# Substitutions in an antibody Fv against a streptococcal XRE family regulator

The starting design is an antibody Fv modelled against an XRE family transcriptional regulator from Streptococcus, possibly a single domain of that protein. Every structure and binding outcome described here is a computational prediction, not a measurement.

Target sequence: MTQSHLKELRRAQKLTQEELASRTGISVRTIARYEKDASMLRRAKYDTLKEIAEQLSVTVNDIFT

Starting design: VH: QVQLVQSGAEVKKPGASVKVSCKASGYTFTDYVMNWVRQAPGQGLEWMGEIDPLNGSTYYDEKFQGRVTMTRDTSISTAYMELSRLRSDDTAVYYCARDGGPRDDSLAYWGQGTTVTVSS VL: DIQMTQSPSFLSASVGDRVTITCRASQSISSFLAWYQQKPEKAPKRLIYKASTLDSGVPSRFSGSGSGTEFTLTISSLQPEDFATYYCQQYWSTYVTFGQGTKLEIK

In silico complex, binder last:
């Protein structure tokens, strides 16, 4: 199981999970799961991943490197 | 086809522990988060926590921290909830409930429930 | 914790009536709300998720609406099999909470 960069990228933007949830329209519950479990994030729809990446000013690929 | 079959009713004394099982079938067990919800007689639904069976990661409601342990055995597609130091107000029906997947975190499928009675 | 408050707690109505149950969150949950139906001695059954998406196999007389803090479940024409207790549930937060329930009885 590969760890994701999501938590680090979010914290680099100085966003709480709740703030990222509000910006993306993704629940706090889902954000927390994605940060804890990279395999769940990899199964997310591309549109979801793209929205997260846009709010963090990164590419989708950056989330998984 | 998705089916969640729970272990049978339990009668326990205060201070004991109970471990309820939930055997899943009809889907890939590790792809969906398993939740546990209880309901005391005549009362509403109370979320206890969840486990991701892929890696065993858990979240517990604050009310149950320190008393609940959720585990799973992926070889037999079974989730477990153990509640320790039982009190009479832990008397309830305990449900396992699977989510709808990564895009649907609500509780799509429910087990039949396991009655746990705690009495002296 | 996000507190979920349903109203009414108890509702009596006749077959054919339009029934509305409301659910209010103590803070915004966006559209991350589900509705469940529970009949006596049975497990709950999901009716609606994401505030307004009807679950597979649920009759079209059920509908959900709302976002933010206020949500409604509507049964457009009550049927005898709709006698049950209804629960809302938020899944916005890491920690899930349910409303206290609405018991729907037929007059």
């Amino acid at each position: 199981m590969t760890q994701s960069h999501l938590k680090e990228l979010r914290r680099a933007q100085k966003l709480t999970q709740e703030e990222l949830a509000s910006r993306t329209g993704i629940s706090v519950r889902t954000i927390a799961r994605y940060e804890k479990d990279a395999s769940m994030l990899r199964r997310a729809k591309y549109d979801t991943l793209k929205e997260i990446a846009e709010q963090l000013s990164v590419t989708v690929n950056d989330i998984f490197t | 086809q998705v089916q969640l079959v729970q272990s049978g009713a339990e009668v326990k004394k205060p201070g004991a522990s109970v471990k309820v099982s939930c055997k899943a079938s009809g889907y890939t067990f590790t792809d969906y988060v398993m939740n546990w919800v209880r309901q005391a007689p005549g009362q509403g639904l109370e979320w206890m926590g969840e486990i991701d069976p892929l890696n065993g990661s858990t979240y517990y409601d604050e009310k149950f921290q320190g008393r609940v342990t959720m585990t799973r055995d992926t070889s037999i597609s079974t989730a477990y909830m153990e509640l320790s130091r039982l009190r009479s107000d832990d008397t309830a029906v305990y449900y396992c409930a699977r989510d709808g997947g990564p895009r649907d975190d609500s509780l799509a499928y429910w087990g039949q429930g396991t009655t746990v009675t705690v009495s002296s | 914790d996000i507190q979920m408050t349903q109203s009414p707690s108890f509702l009596s109505a006749s077959v054919g009536d339009r029934v509305t149950i409301t659910c209010r969150a103590s803070q915004s949950i966006s559209s991350f709300l589900a509705w469940y139906q529970q009949k006596p001695e049975k497990a709950p059954k999901r009716l609606i998720y994401k505030a307004s998406t009807l679950d597979s196999g649920v009759p079209s007389r059920f509908s959900g609406s709302g976002s933010g803090t206020e949500f409604t479940l509507t049964i457009s024409s009550l049927q005898p099999e709709d006698f049950a207790t209804y629960y809302c549930q938020q899944y916005w937060s890491t920690y899930v909470t349910f409303g206290q329930g609405t018991k729907l009885e037929i007059k």

Residues are numbered sequentially along each chain, not by an antibody numbering scheme.

The Fv sits over two target arginines, R29 and R33. Heavy-chain E50 forms salt bridges with both, heavy-chain D99 and D105 pair with R33, and heavy-chain N35 hydrogen-bonds to R29. On one side, CDR-H2 lies by target M1, K36, D37 and M40. On the other, light-chain F32 rests on target I26 and S27, while light-chain W92 covers target A21, S27 and V28.

## 1. Heavy-chain R103->F

The CDR-H3 substitution R103->F is predicted to leave binding about the same. The arginine only grazes target K45, whereas phenylalanine lies against both K45 and T48. The extra packing brings no clear benefit, so the starting design remains the working design.

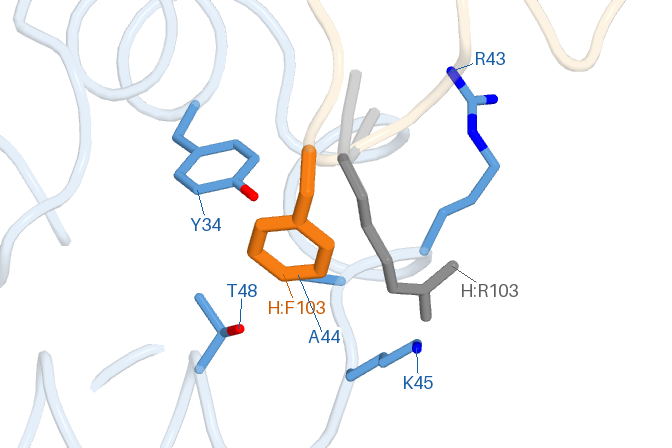
Heavy-chain R103->F near target K45 and T48, with the old side chain gray, the new one orange and target residues blue. In every panel, a dashed line is a polar contact in that particular model; the text goes by what most predictions agree on, which may be fewer bonds.

## 2. Heavy-chain Y59->D and R103->K

Combining Y59->D in CDR-H2 with R103->K in CDR-H3 makes little difference to predicted binding. Heavy-chain position 59 trades packing against target K36 for a salt bridge, while the new lysine touches the similarly charged target K45. A gain and a penalty may cancel, or both may be small. Neither substitution is kept.

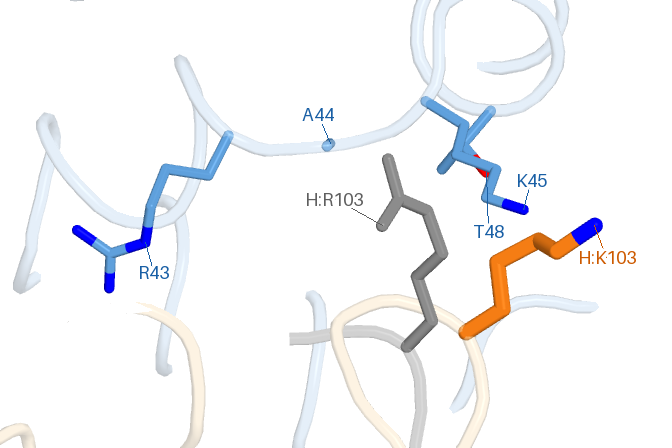
Heavy-chain R103->K beside target R43, A44, K45 and T48.

## 3. Heavy-chain D99->L and light-chain F32->Y

With D99->L in CDR-H3 and F32->Y in CDR-L1, predicted binding holds level. Leucine gives up the salt bridge to target R33, and heavy-chain D105 stops packing against target R29. Tyrosine stays on target S27 and adds a hydrogen bond to the G25 backbone, which might offset those losses. The pair is set aside.

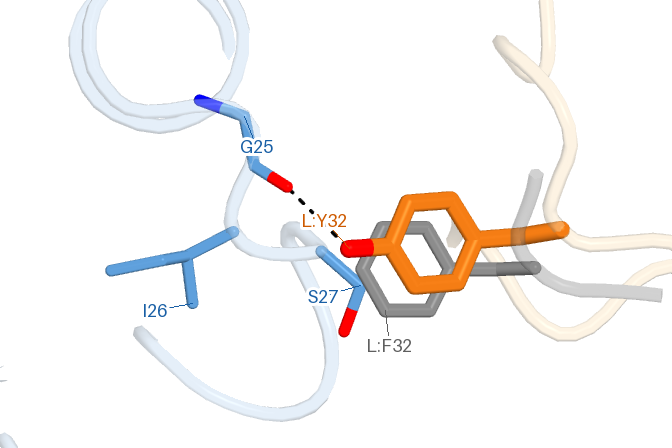
Light-chain F32->Y with target G25, I26 and S27.

## 4. Heavy-chain D31->W and D105->W

Two tryptophans, D31->W in CDR-H1 and D105->W in CDR-H3, are predicted neither to strengthen nor to weaken binding. Either residue at position 31 only brushes target R43. Heavy-chain W105 loses the salt bridge to target R33 and the hydrogen bonds to S27 and R29, but still bonds to T30 and spreads across R29, T30, R33 and M40. Broader packing may replace the lost polar contacts. The working design is unchanged.

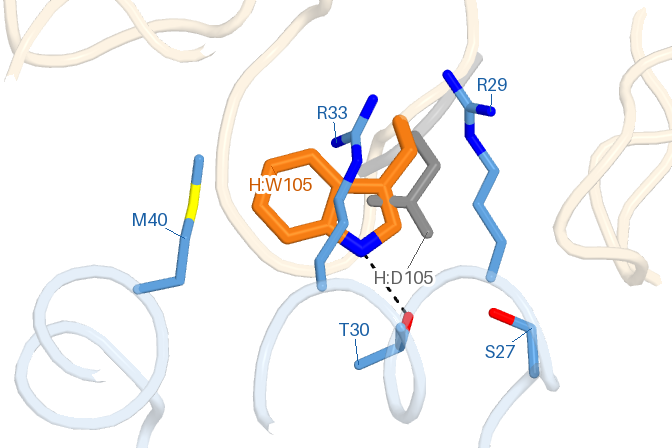
Heavy-chain D105->W among target S27, R29, T30, R33 and M40.

## 5. Heavy-chain V33->R

Predicted binding hardly moves with V33->R in CDR-H1. Like the valine, the arginine lies against target R33, but it brings two positive charges together, and heavy-chain D99 loses its salt bridge to that target residue. The contacts do not explain why this is tolerated. Valine stays.

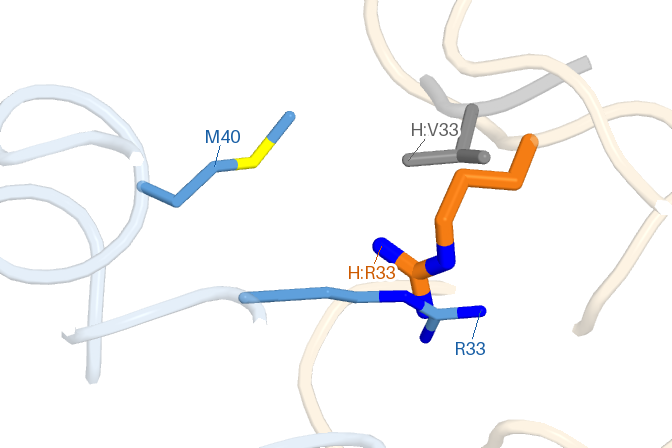
Heavy-chain V33->R next to target R33 and M40.

## 6. Heavy-chain E50->W and light-chain W92->Q

Together, E50->W in CDR-H2 and W92->Q in CDR-L3 are predicted to weaken binding, and both are dropped. They remove the carboxylate that bridges target R29 and R33 and the ring that covers target A21, S27 and V28. The variant cannot be placed reliably on the target, so its new contacts are unknown, and the loss cannot be divided between the substitutions.

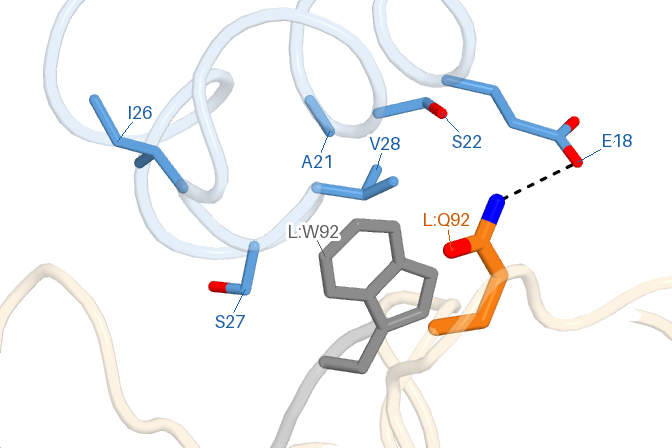
Light-chain W92->Q with nearby target residues, including A21, S27 and V28.

## 7. Light-chain Q27->Y

In CDR-L1, Q27->Y has no appreciable effect on predicted binding. Glutamine hydrogen-bonds to target E18, while tyrosine finds no lasting partner, which suggests that this outlying bond contributes little. The working design keeps its glutamine.

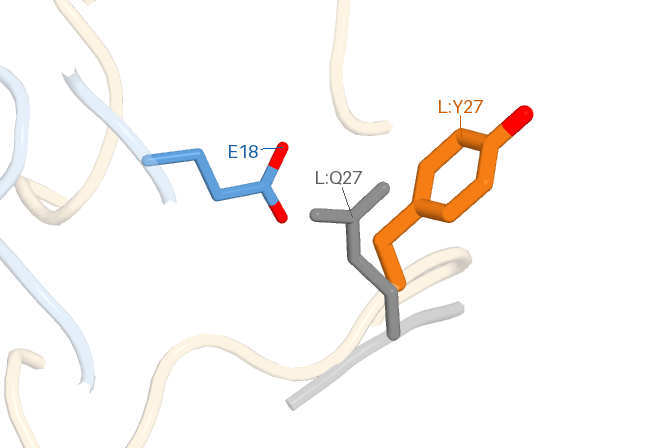
Light-chain Q27->Y and target E18.

## 8. Heavy-chain D52->N

The CDR-H2 substitution D52->N is predicted to strengthen binding. Aspartate holds a negative charge close to target D37. Asparagine, similar in size but neutral, hydrogen-bonds to D37 and preserves the packing against target M40, so a repulsion has probably become an attraction. Heavy-chain D31 also gains a salt bridge to target R43. This variant becomes the working design.

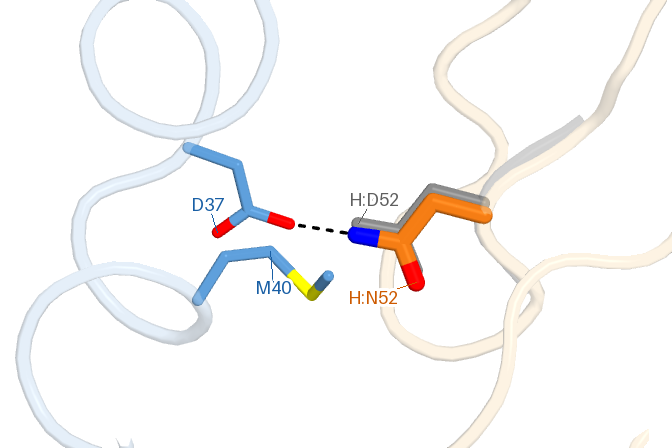
Heavy-chain D52->N beside target D37 and M40.

## 9. Heavy-chain T30->A

The variant with T30->A in CDR-H1 is predicted to bind about as well as the working design. Threonine makes only glancing contact with target R43, so alanine presumably has little to lose. Elsewhere, heavy-chain L54 meets target M1, and light-chain F32 slips off target G25. The substitution is not carried forward.

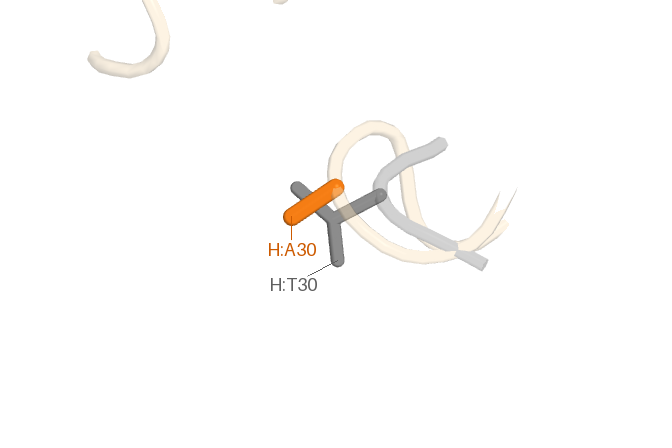
Heavy-chain T30->A, with no target residue close enough to be drawn.

## 10. Light-chain F32->Q

Binding is predicted to weaken with F32->Q in CDR-L1. In the working design, the ring lies along target G25, I26 and S27, whereas glutamine reaches only S27. A backbone hydrogen bond between heavy-chain D105 and target R29 also disappears. Since tyrosine is tolerated in variant 3, this target loop seems to suit a flat aromatic face. Phenylalanine is retained.

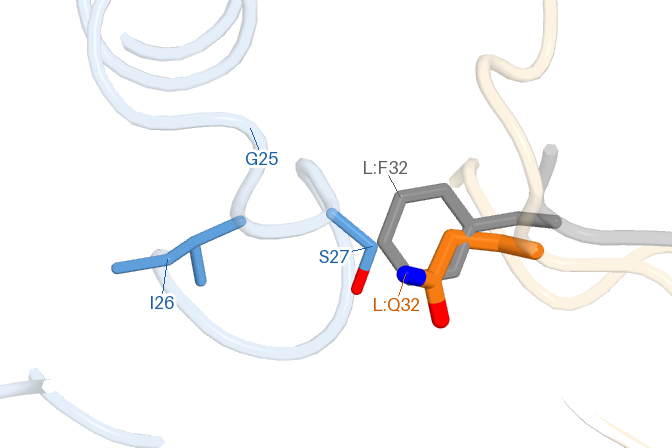
Light-chain F32->Q alongside target G25, I26 and S27.

## 11. Heavy-chain N52->Y and Y59->W

Enlarging two CDR-H2 residues, N52->Y and Y59->W, leaves predicted binding essentially unchanged. Heavy-chain Y52 gives up the bond to target D37 but lies against S39, M40 and R43 and hydrogen-bonds to R43. Heavy-chain W59 exchanges contact with target K36 and a bond to the A32 backbone for packing against A32 and R33. Heavy-chain D105 and light-chain V96 each lose an interaction with target R29. Gains and losses apparently balance, and the pair is not adopted.

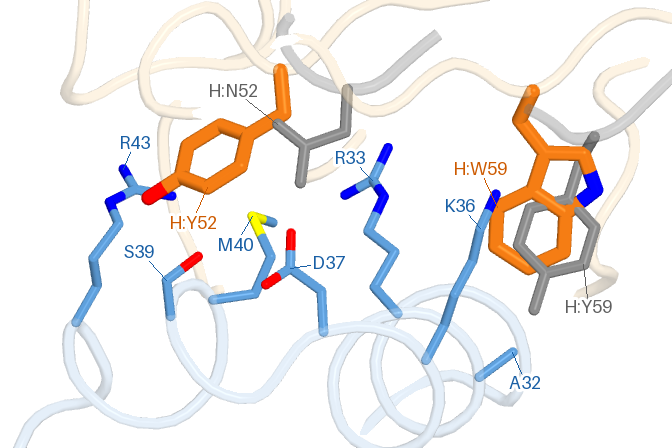
Heavy-chain N52->Y and Y59->W with target A32, R33, K36, D37, S39, M40 and R43.

## 12. Heavy-chain N55->S

N55->S in CDR-H2 is predicted to strengthen binding greatly, and it joins the working design. Both side chains hydrogen-bond to target D37, so that contact alone does not explain the gain. The new contacts lie elsewhere: heavy-chain S57 settles against target D37, and light-chain T94 against target A32. The shorter serine may let the Fv sit closer while preserving the bond.

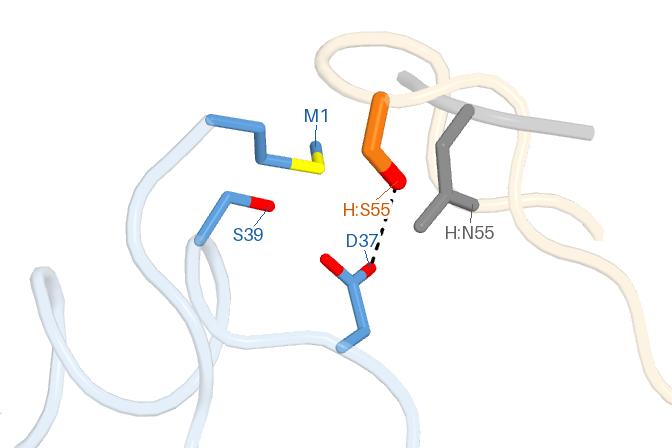
Heavy-chain N55->S near target M1, D37 and S39.

## 13. Heavy-chain E50->W

On its own, E50->W in CDR-H2 is predicted to weaken binding sharply. Tryptophan lies against target R33 and M40 but cannot replace the salt bridges to R29 and R33. Heavy-chain Y59 also loses its hold on target A32 and K36. Lost charge pairing and added bulk probably both contribute, as they may in variant 6. Glutamate stays.

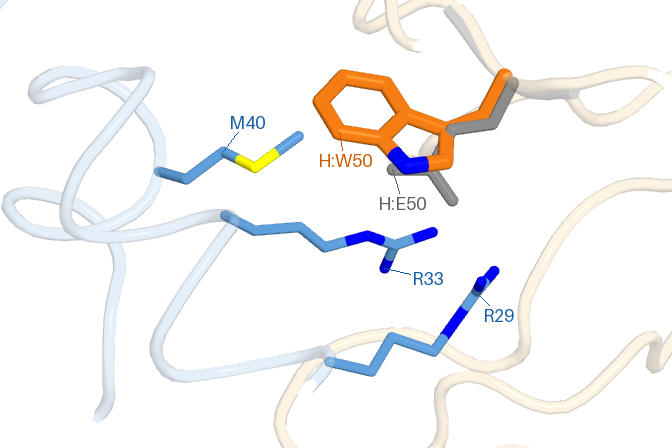
Heavy-chain E50->W with target R29, R33 and M40.

## 14. Heavy-chain D105->T and L107->F

The CDR-H3 pair D105->T and L107->F is predicted to strengthen binding. Threonine loses the salt bridge to target R33 and the bond to target T30, but keeps the packing against both arginines and the backbone hydrogen bond to R29, and adds another bond to R29. Phenylalanine just reaches target R29, where leucine has no stable contact, and heavy-chain D99 gains a salt bridge to the same arginine. Closer engagement of R29 may explain the gain, although neither substitution can be credited alone. Both are carried forward.

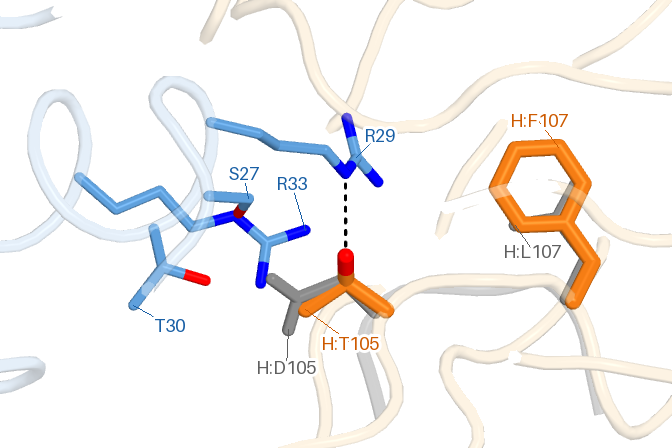
Heavy-chain D105->T and L107->F near target S27, R29, T30 and R33.

## 15. Heavy-chain S57->T

Adding a methyl group through S57->T in CDR-H2 produces no clear change in predicted binding. Serine touches target M1 and D37, while threonine touches K36 and D37 and hydrogen-bonds to D37. The exchange appears roughly even, and serine remains.

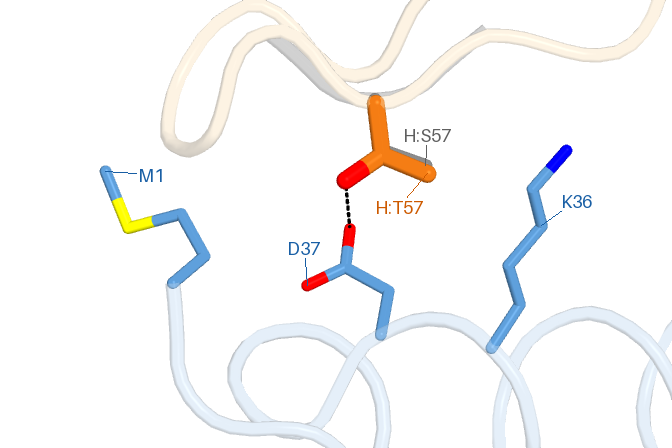
Heavy-chain S57->T among target M1, K36 and D37.

## The final design and what the target wants

The best design overall is variant 14, which carries heavy-chain D52->N, N55->S, D105->T and L107->F. It is predicted to bind far more strongly than the starting design, and its interface is modelled with confidence.

Final design: VH: QVQLVQSGAEVKKPGASVKVSCKASGYTFTDYVMNWVRQAPGQGLEWMGEINPLSGSTYYDEKFQGRVTMTRDTSISTAYMELSRLRSDDTAVYYCARDGGPRDTSFAYWGQGTTVTVSS VL: DIQMTQSPSFLSASVGDRVTITCRASQSISSFLAWYQQKPEKAPKRLIYKASTLDSGVPSRFSGSGSGTEFTLTISSLQPEDFATYYCQQYWSTYVTFGQGTKLEIK

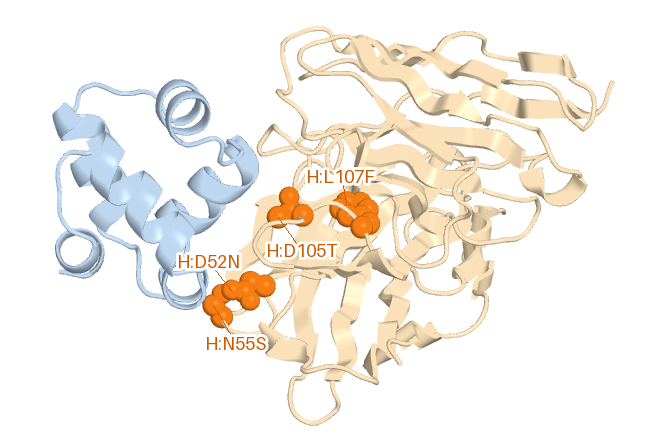
The final complex, with the target pale blue, the binder pale orange and side chains that differ from the start as orange spheres.

The predictions favor a binder that surrounds target R29 and R33, with a glutamate at heavy-chain position 50 pairing with both and heavy-chain N35 and D99 in support. Not every nearby acid is needed: neutral threonine at heavy-chain 105, together with phenylalanine at 107, is preferred to the original aspartate and leucine.

Around target D37, they favor neutral hydrogen-bond donors, with asparagine at heavy-chain 52 and a small serine at 55. The target loop from G25 to S27 suits an aromatic ring at light-chain 32. Light-chain W92 supplies adjacent packing and backbone hydrogen bonds, although its contribution is never isolated.

The predictions argue against an acid at heavy-chain 52, a bulky neutral replacement for heavy-chain E50, and loss of the ring at light-chain 32. Extra contacts at heavy-chain 57 or 103 bring little predicted benefit.